A phenylalanine on a helix, with acidic side chains nearby, marked the site studied on this winged helix DNA-binding domain-containing protein from Lachnospiraceae. The binder was an antibody Fv, numbered sequentially along each chain. All structures and binding effects here were computed, not measured, and could be mistaken.

Target: MEIHSIPEAFQTKLRLAILSSLLTGKKSFRELKEITSSTDGNLGAQIKKLDELGYVEIEKAFVNNKPQTTCDITAFGREQFKEYVEMLEKLLKPKN

Starting design: VH: EVQLVESGGGLVQPGGSLRLSCAASGYDITKGFMNWVRQAPGKGLEWMGWIFGKASKSIYADSVKGRFTFSLDTSKSTAYLQMNSLRAEDTAVYYCARGRNSSRLEYWGQGTLVTVSS VL: DIQMTQSPSSLSASVGDRVTITCKASQNIYTSLAWYQQKPGKAPKALIYSADRLQSGVPYRFSGSGSGTDFTLTISSLQPEDFATYYCQQSYSSLPTFGQGTKVEIK

Folding the sequences together gives this model.
Amino acid sequence: MEIHSIPEAFQTKLRLAILSSLLTGKKSFRELKEITSSTDGNLGAQIKKLDELGYVEIEKAFVNNKPQTTCDITAFGREQFKEYVEMLEKLLKPKN
Amino acid sequence: EVQLVESGGGLVQPGGSLRLSCAASGYDITKGFMNWVRQAPGKGLEWMGWIFGKASKSIYADSVKGRFTFSLDTSKSTAYLQMNSLRAEDTAVYYCARGRNSSRLEYWGQGTLVTVSS
Amino acid sequence: DIQMTQSPSSLSASVGDRVTITCKASQNIYTSLAWYQQKPGKAPKALIYSADRLQSGVPYRFSGSGSGTDFTLTISSLQPEDFATYYCQQSYSSLPTFGQGTKVEIK
């Protein structure tokens, strides 16, 4: 992973916040909204985009006739997050 | 309904090669992850790796890295497992399994037996 | 690699018994754990995902719990069809791993 070709999933504060919060386990939409302090519409759009890119998995169900959304990071998402961190570490550490 | 059917198993000599197929129906194989899992006779499950076609990315377990290759043929809705330099310890039932991420295997094929023996 | 250790390796129980199988991860995997059932000569079948979520079509007598490193599969009232080997599997890392399995035999 190179600095000029950072994946789209890491290019906004909101997407980074979503992915980093999911490193500690699955989260509901409400939990992610609280963590990210975002609006329903913006959060929903970002989660959908991350799912399309293969970084997260979305599960929807109805509870008391209301939709409930749970989000979890995928193995691909975790691997890509690790590569992103390693890229940043290399920028701080000069090659010998 | 999602269905996975493995084929191509059989008897092969040590050092030989074999290609397994996993025919998928009921979903688009470019979405989600195709996983390969094997089970030696009387033993537990071993995850060999996965392929994510959308990102052209594959991950392999150390036990098979360099000898096995995953691929997809989207026009045939089929995943392939190319096995080279086969060893007796590769004798197993080989499963393909699908999940929306590599973290849960909702759908499994019935498996195909590969026997590596002189 | 994240190692997954199941206990016990095998057990015998009677129909109607409450059965508990444990799975321990070598590091924190949060809730990224699944359980599978495998009967002899058959492919594995998904039971539980995300530690505590029941897969569609799985009887309610199966439940999962735990987070972090310690996880449990519970069968609230063992049935004759529950004779099988059960596997846990971590999905936290990009290279998932299975536990060694727990064989459940019906007395």

## Mutant 1

Introducing lysine in place of light-chain Tyr30, isoleucine in place of Thr31 and phenylalanine in place of Tyr49 was predicted to lower binding sharply. Tyr30 had rested on the target's Thr24 and Gly25, Thr31 had grazed Lys26, and Tyr49 had hydrogen-bonded to Glu59, which phenylalanine's side chain cannot do. No reliable pose emerged, so the starting design remained the running best.

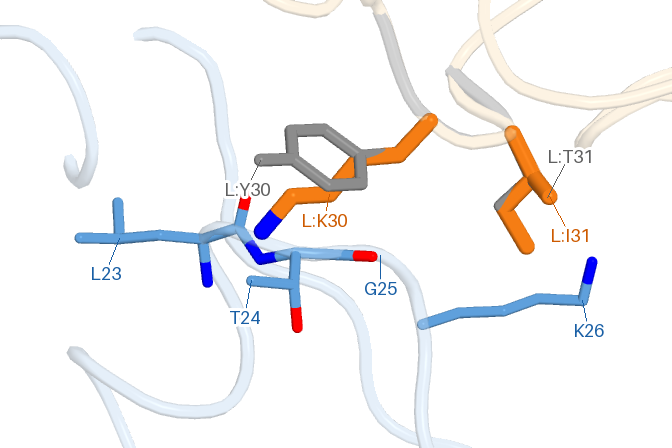
Light-chain Lys30 and Ile31 overlaid on the earlier pose near target Thr24, Gly25 and Lys26, with old side chains gray, new ones orange and the target blue. These views use one predicted model apiece and draw its polar contacts as dashes; a bond that most other predictions lack is treated as absent in the text.

## Mutant 2

On this prediction, tyrosine in place of heavy-chain Phe52, threonine in place of heavy-chain Ser102 and leucine in place of light-chain Arg53 left binding about the same. Tyr52 still packed on the target's Phe76 and added a hydrogen bond to its Leu53 backbone. The light-chain leucine traded a salt bridge with target Glu59 for packing on Lys26 and Thr70. Gains and losses may have cancelled, and none of the substitutions was kept.

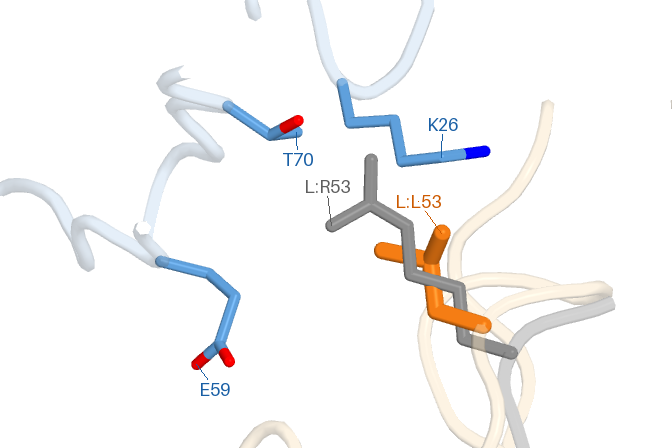
Leucine in place of light-chain Arg53, with target Lys26, Glu59 and Thr70.

## Mutant 3

With glutamate in place of heavy-chain Asn101, modelled binding deteriorated versus the running best. Asparagine had packed on the target's Thr74, whereas glutamate lay against Glu57. Repulsion between the two acids probably explained the loss.

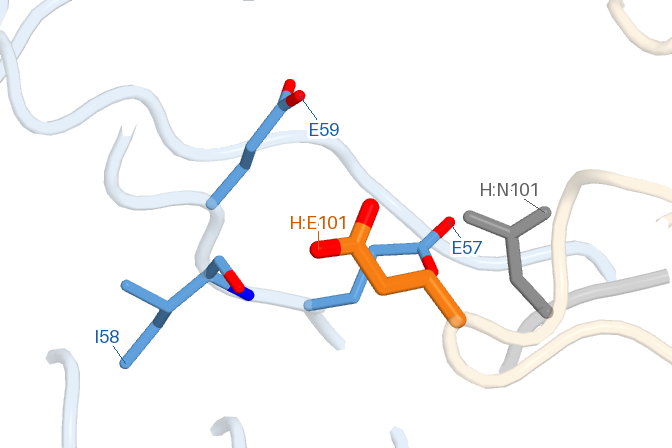
Heavy-chain Glu101 near target Glu57 and Glu59, with the old binder overlaid on the new pose.

## Mutant 4

Introducing aspartate in place of both heavy-chain Arg100 and Asn101, with threonine in place of light-chain Ser94, lowered predicted binding greatly. Arg100 had formed a salt bridge with the target's Asp51, and Ser94 had touched Glu79. The mutant could not be placed confidently, plausibly because CDR-H3 now presented two acids to an acidic surface.

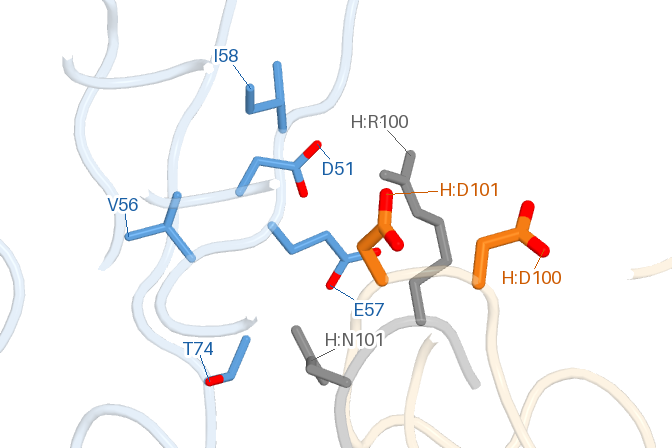
Heavy-chain Asp100 and Asp101 overlaid on the earlier pose near target Asp51, Glu57 and Thr74.

## Mutant 5

Asparagine in place of light-chain Ser94 made predicted binding stronger, and this mutant became the running best. Both residues packed on the target's Glu79, so the local contact did not explain the gain. Elsewhere, heavy-chain Asn101 gained a hydrogen bond to the target's Val56 backbone, while heavy-chain Lys57 lost its packing on Phe76.

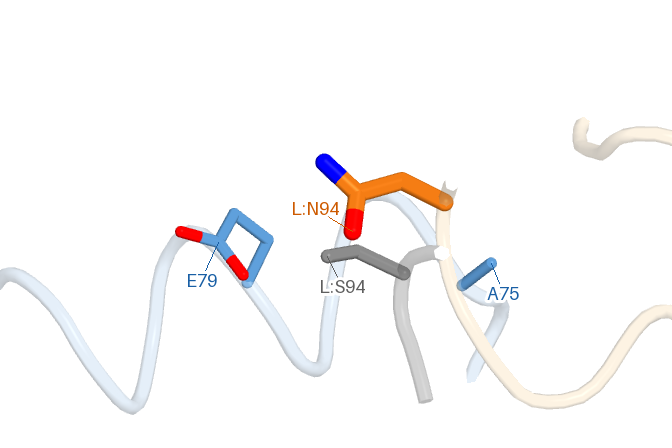
Asparagine in place of light-chain Ser94, with target Ala75 and Glu79.

## Mutant 6

With asparagine in place of light-chain Tyr92, computed binding fell far below the running best. The tyrosine had packed on the target's Arg78. Asparagine still touched that arginine and even hydrogen-bonded to it, suggesting that a small polar group could not replace a broad aromatic face.

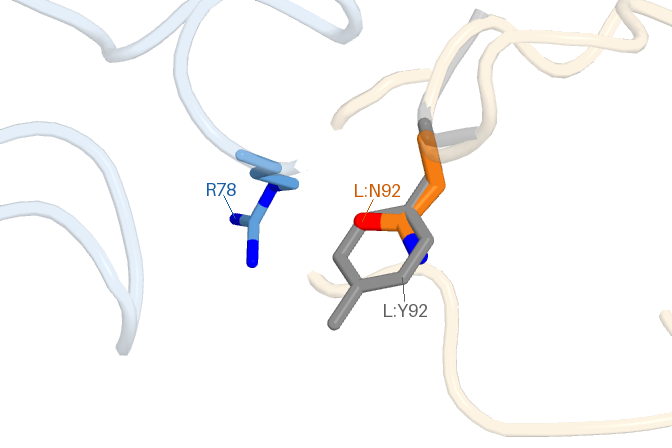
Asparagine in place of light-chain Tyr92, with target Arg78.

## Mutant 7

Introducing phenylalanine in place of heavy-chain Trp50, glutamate in place of heavy-chain Asn101 and asparagine in place of light-chain Thr31 was predicted to weaken binding severely. Trp50 had packed on the target's Phe76, and Asn101 had hydrogen-bonded to Asp51 and the Val56 backbone. No dependable pose was found. Glu101 had already been unfavorable alone, but the other substitutions may have contributed.

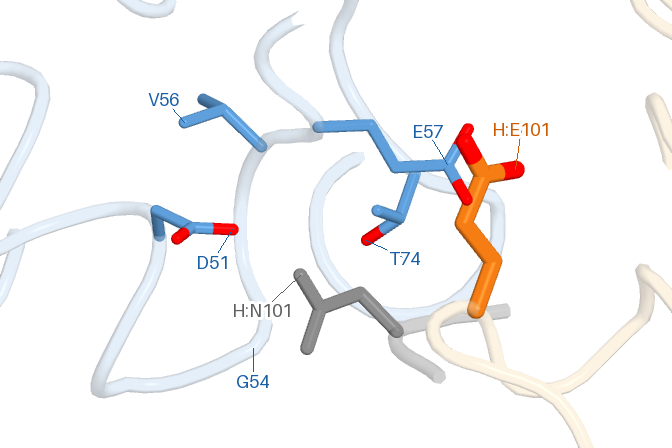
Heavy-chain Glu101 overlaid on the earlier pose near target Asp51, Val56 and Glu57.

## Mutant 8

On this prediction, histidine in place of heavy-chain Phe52, asparagine in place of heavy-chain Ser56 and tryptophan in place of light-chain Tyr92 strengthened binding. All three entered the running best, with the credit unresolved.

His52 packed on the target's Leu53 and Gly54, where the phenylalanine had contacted Phe76, and Asn56 made no lasting contact. Trp92 kept an aromatic ring on target Arg78 and hydrogen-bonded to it through its own backbone. Heavy-chain Lys31 also gained a salt bridge with target Glu52.

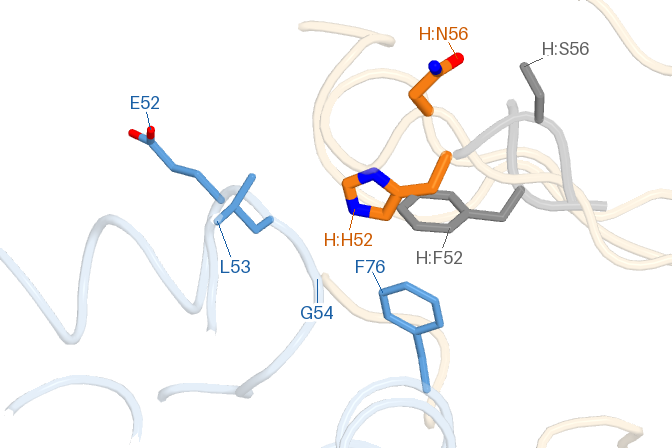
Heavy-chain His52 and Asn56 replacing Phe52 and Ser56, with target Leu53, Gly54 and Phe76.

## Mutant 9

With glutamate in place of light-chain Tyr49, modelled binding declined from the running best. This framework tyrosine had hydrogen-bonded to the target's Glu59, while glutamate held no consistent contact. Shorter and negatively charged, it was probably a poor partner for another carboxylate.

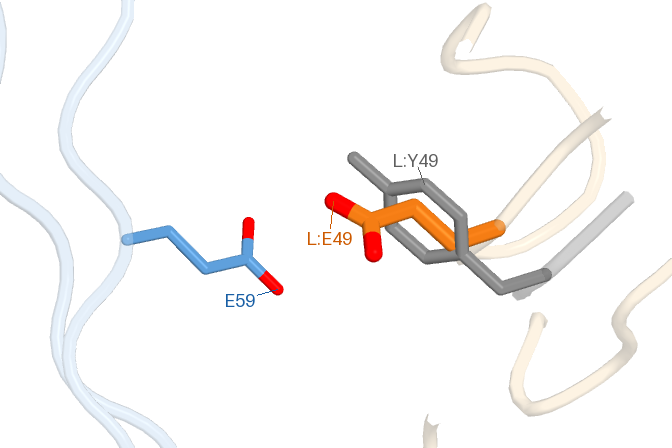
Glutamate in place of light-chain Tyr49, with target Glu59.

## Mutant 10

Introducing glutamate in place of light-chain Trp92 lowered predicted binding steeply. The packing and backbone hydrogen bond with the target's Arg78 both disappeared, leaving only a faint touch on Ala75. Despite its opposite charge, glutamate formed no salt bridge with the arginine, which again seemed to prefer a ring.

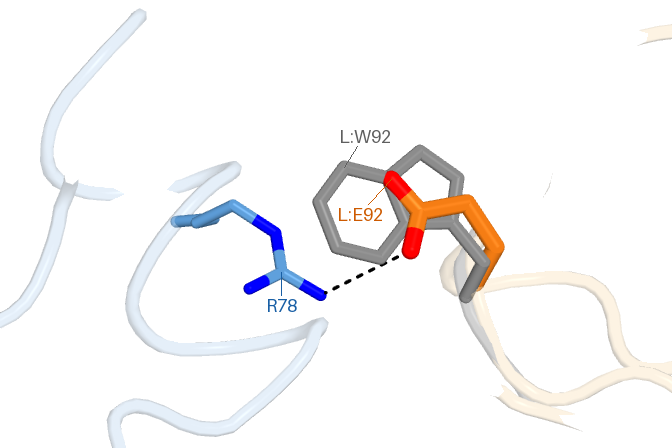
Glutamate in place of light-chain Trp92, with target Arg78.

## Mutant 11

Proline in place of heavy-chain Ser103 made no real difference to predicted binding and was not retained. Neither residue engaged the target steadily, and the loop apparently tolerated proline's more restricted backbone.

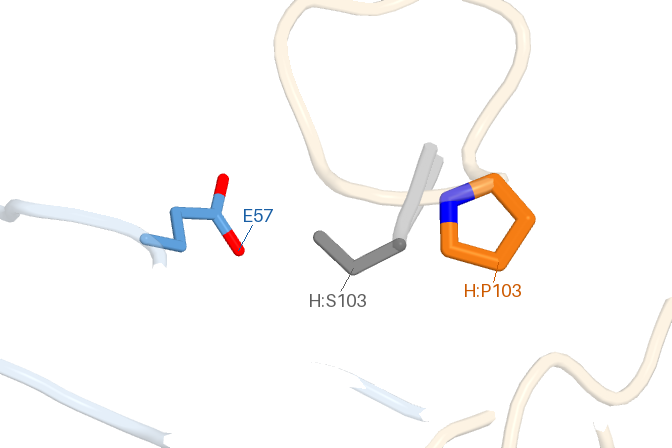
Proline in place of heavy-chain Ser103, with target Glu57.

## Mutant 12

With arginine in place of heavy-chain Gly32, computed binding improved, giving a new running best. Glycine had made no stable contact, whereas arginine reached the target's Asp51 and formed a salt bridge. The gain probably came from extending a long, positive side chain from CDR-H1 to this acidic helix.

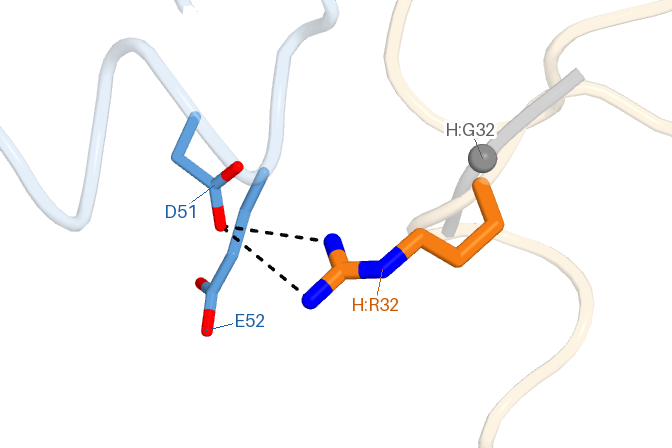
Arginine in place of heavy-chain Gly32, with target Asp51 and Glu52.

## Mutant 13

Introducing glycine in place of heavy-chain Lys31, threonine in place of Phe33 and glutamine in place of Arg104 was predicted to lower binding. Salt bridges from Lys31 to the target's Glu52 and from Arg104 to Glu57 were lost, as was Phe33's packing on Gly54 and Phe76. Heavy-chain Arg100 took up a salt bridge with Glu57, which may have softened the combined loss.

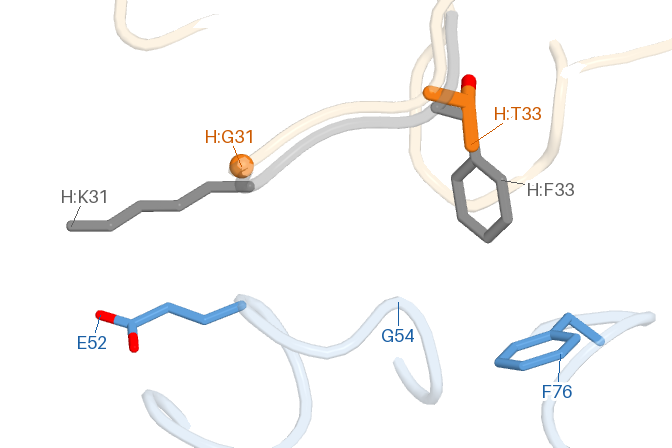
Heavy-chain Gly31 and Thr33 replacing Lys31 and Phe33, with target Glu52, Gly54 and Phe76.

## Mutant 14

On this prediction, lysine in place of heavy-chain Arg104 and asparagine in place of both light-chain Ser50 and Ser91 left binding much as it was. Lysine preserved the salt bridge with the target's Glu57, suggesting that either positive residue could serve. The asparagines, like the serines, only brushed the target. The mutant was set aside.

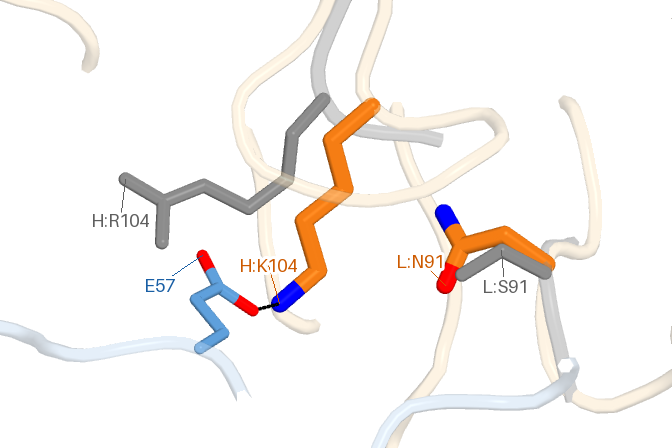
Heavy-chain Lys104 and light-chain Asn91 replacing Arg104 and Ser91, with target Glu57.

## Mutant 15

With serine in place of heavy-chain Arg32, leucine in place of heavy-chain Phe33 and serine in place of light-chain Trp92, modelled binding deteriorated greatly. The pose shifted, and the salt bridges to the target's Asp51 and Glu52 broke. Leu33 packed on Ala75, away from Gly54 and Phe76. Ser92 kept the backbone hydrogen bond to target Arg78 but not the packing, consistent with a need for a ring there, although no single substitution could be blamed.

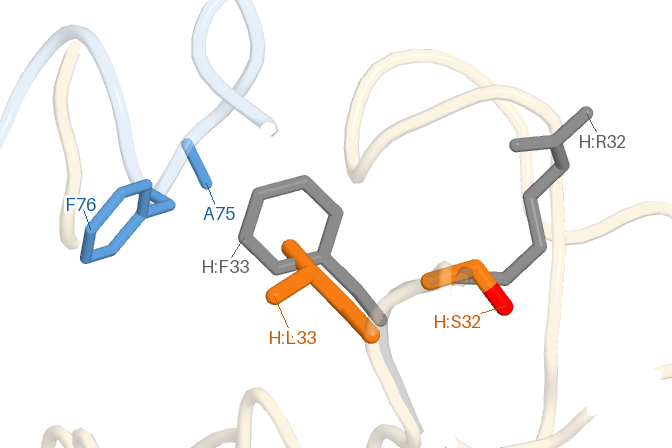
Heavy-chain Ser32 and Leu33 near target Ala75 and Phe76, with the old binder overlaid on the new pose.

## Mutant 16

Introducing phenylalanine in place of heavy-chain His52, tyrosine in place of light-chain Trp92 and serine in place of light-chain Asn94 lowered predicted binding. These starting residues restored packing from Phe52 to the target's Phe76 and from Ser94 to Glu79, but Tyr92 lacked the backbone hydrogen bond to Arg78. Heavy-chain Lys31 and Arg32 also lost their salt bridges, hinting that those depended on how the rest of the Fv was seated.

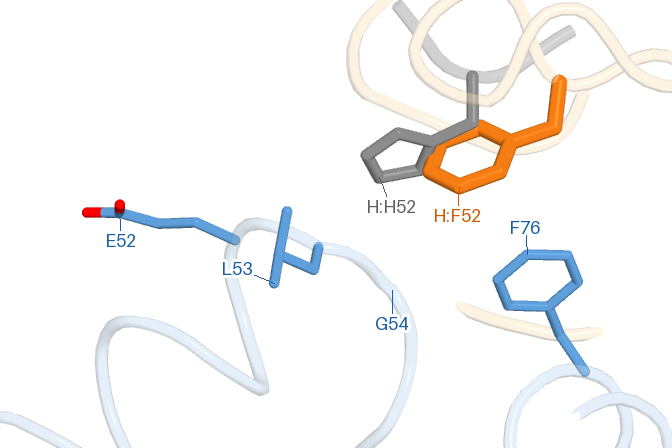
Phenylalanine in place of heavy-chain His52, with target Leu53, Gly54 and Phe76.

## Mutant 17

Lysine in place of light-chain Ser32 left predicted binding essentially unchanged and was not carried forward. Serine had made no regular contact. Lysine formed a salt bridge with the target's Asp72 but also approached Arg78, so repulsion may have offset the attraction.

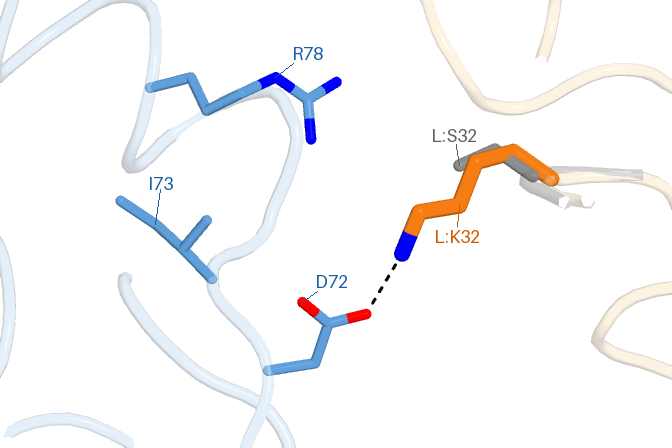
Lysine in place of light-chain Ser32, with target Asp72 and Arg78.

## Mutant 18

With glycine in place of heavy-chain Ser102, computed binding held steady and the running best stood. Neither residue had a persistent target contact, so the serine side chain probably contributed little.

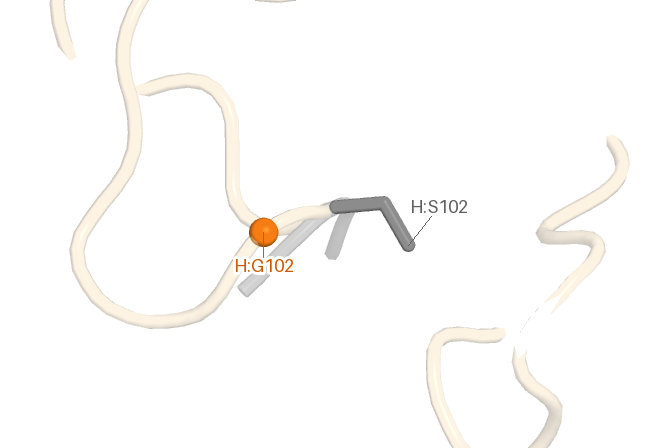
Glycine in place of heavy-chain Ser102, with no target residue close enough to draw.

## The final design and the target's preferences

The best design overall was mutant 12, carrying heavy-chain Arg32, His52 and Asn56 and light-chain Trp92 and Asn94. It was predicted to bind far better than the starting design, with a confidently modelled interface.

Final design: VH: EVQLVESGGGLVQPGGSLRLSCAASGYDITKRFMNWVRQAPGKGLEWMGWIHGKANKSIYADSVKGRFTFSLDTSKSTAYLQMNSLRAEDTAVYYCARGRNSSRLEYWGQGTLVTVSS VL: DIQMTQSPSSLSASVGDRVTITCKASQNIYTSLAWYQQKPGKAPKALIYSADRLQSGVPYRFSGSGSGTDFTLTISSLQPEDFATYYCQQSWSNLPTFGQGTKVEIK

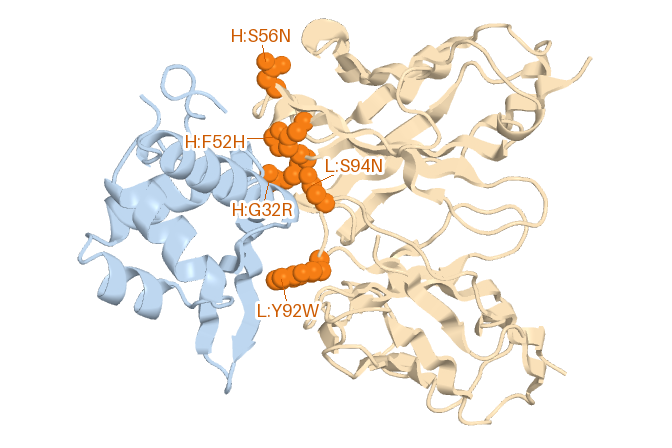
The final complex, with the target pale blue, the binder pale orange and side chains differing from the start as orange spheres.

The predictions favored positive heavy-chain side chains facing the target's acids: Lys31 at Glu52, Arg32 at Asp51, and arginine or lysine at position 104 against Glu57. Target Glu59 was met by light-chain Arg53 and by a hydrogen bond from Tyr49.

They also favored aromatic packing. Heavy-chain Phe33 and Trp50, joined by Ala55 and Lys57, covered the target's Phe76, and His52 lay on Leu53 and Gly54, though none of these was tested alone. The clearest preference was for a large ring at light-chain position 92 against target Arg78, with tryptophan in the best design.

The predictions argued against acids at heavy-chain position 101 and light-chain position 49, and against small polar or acidic replacements for the ring at light-chain position 92.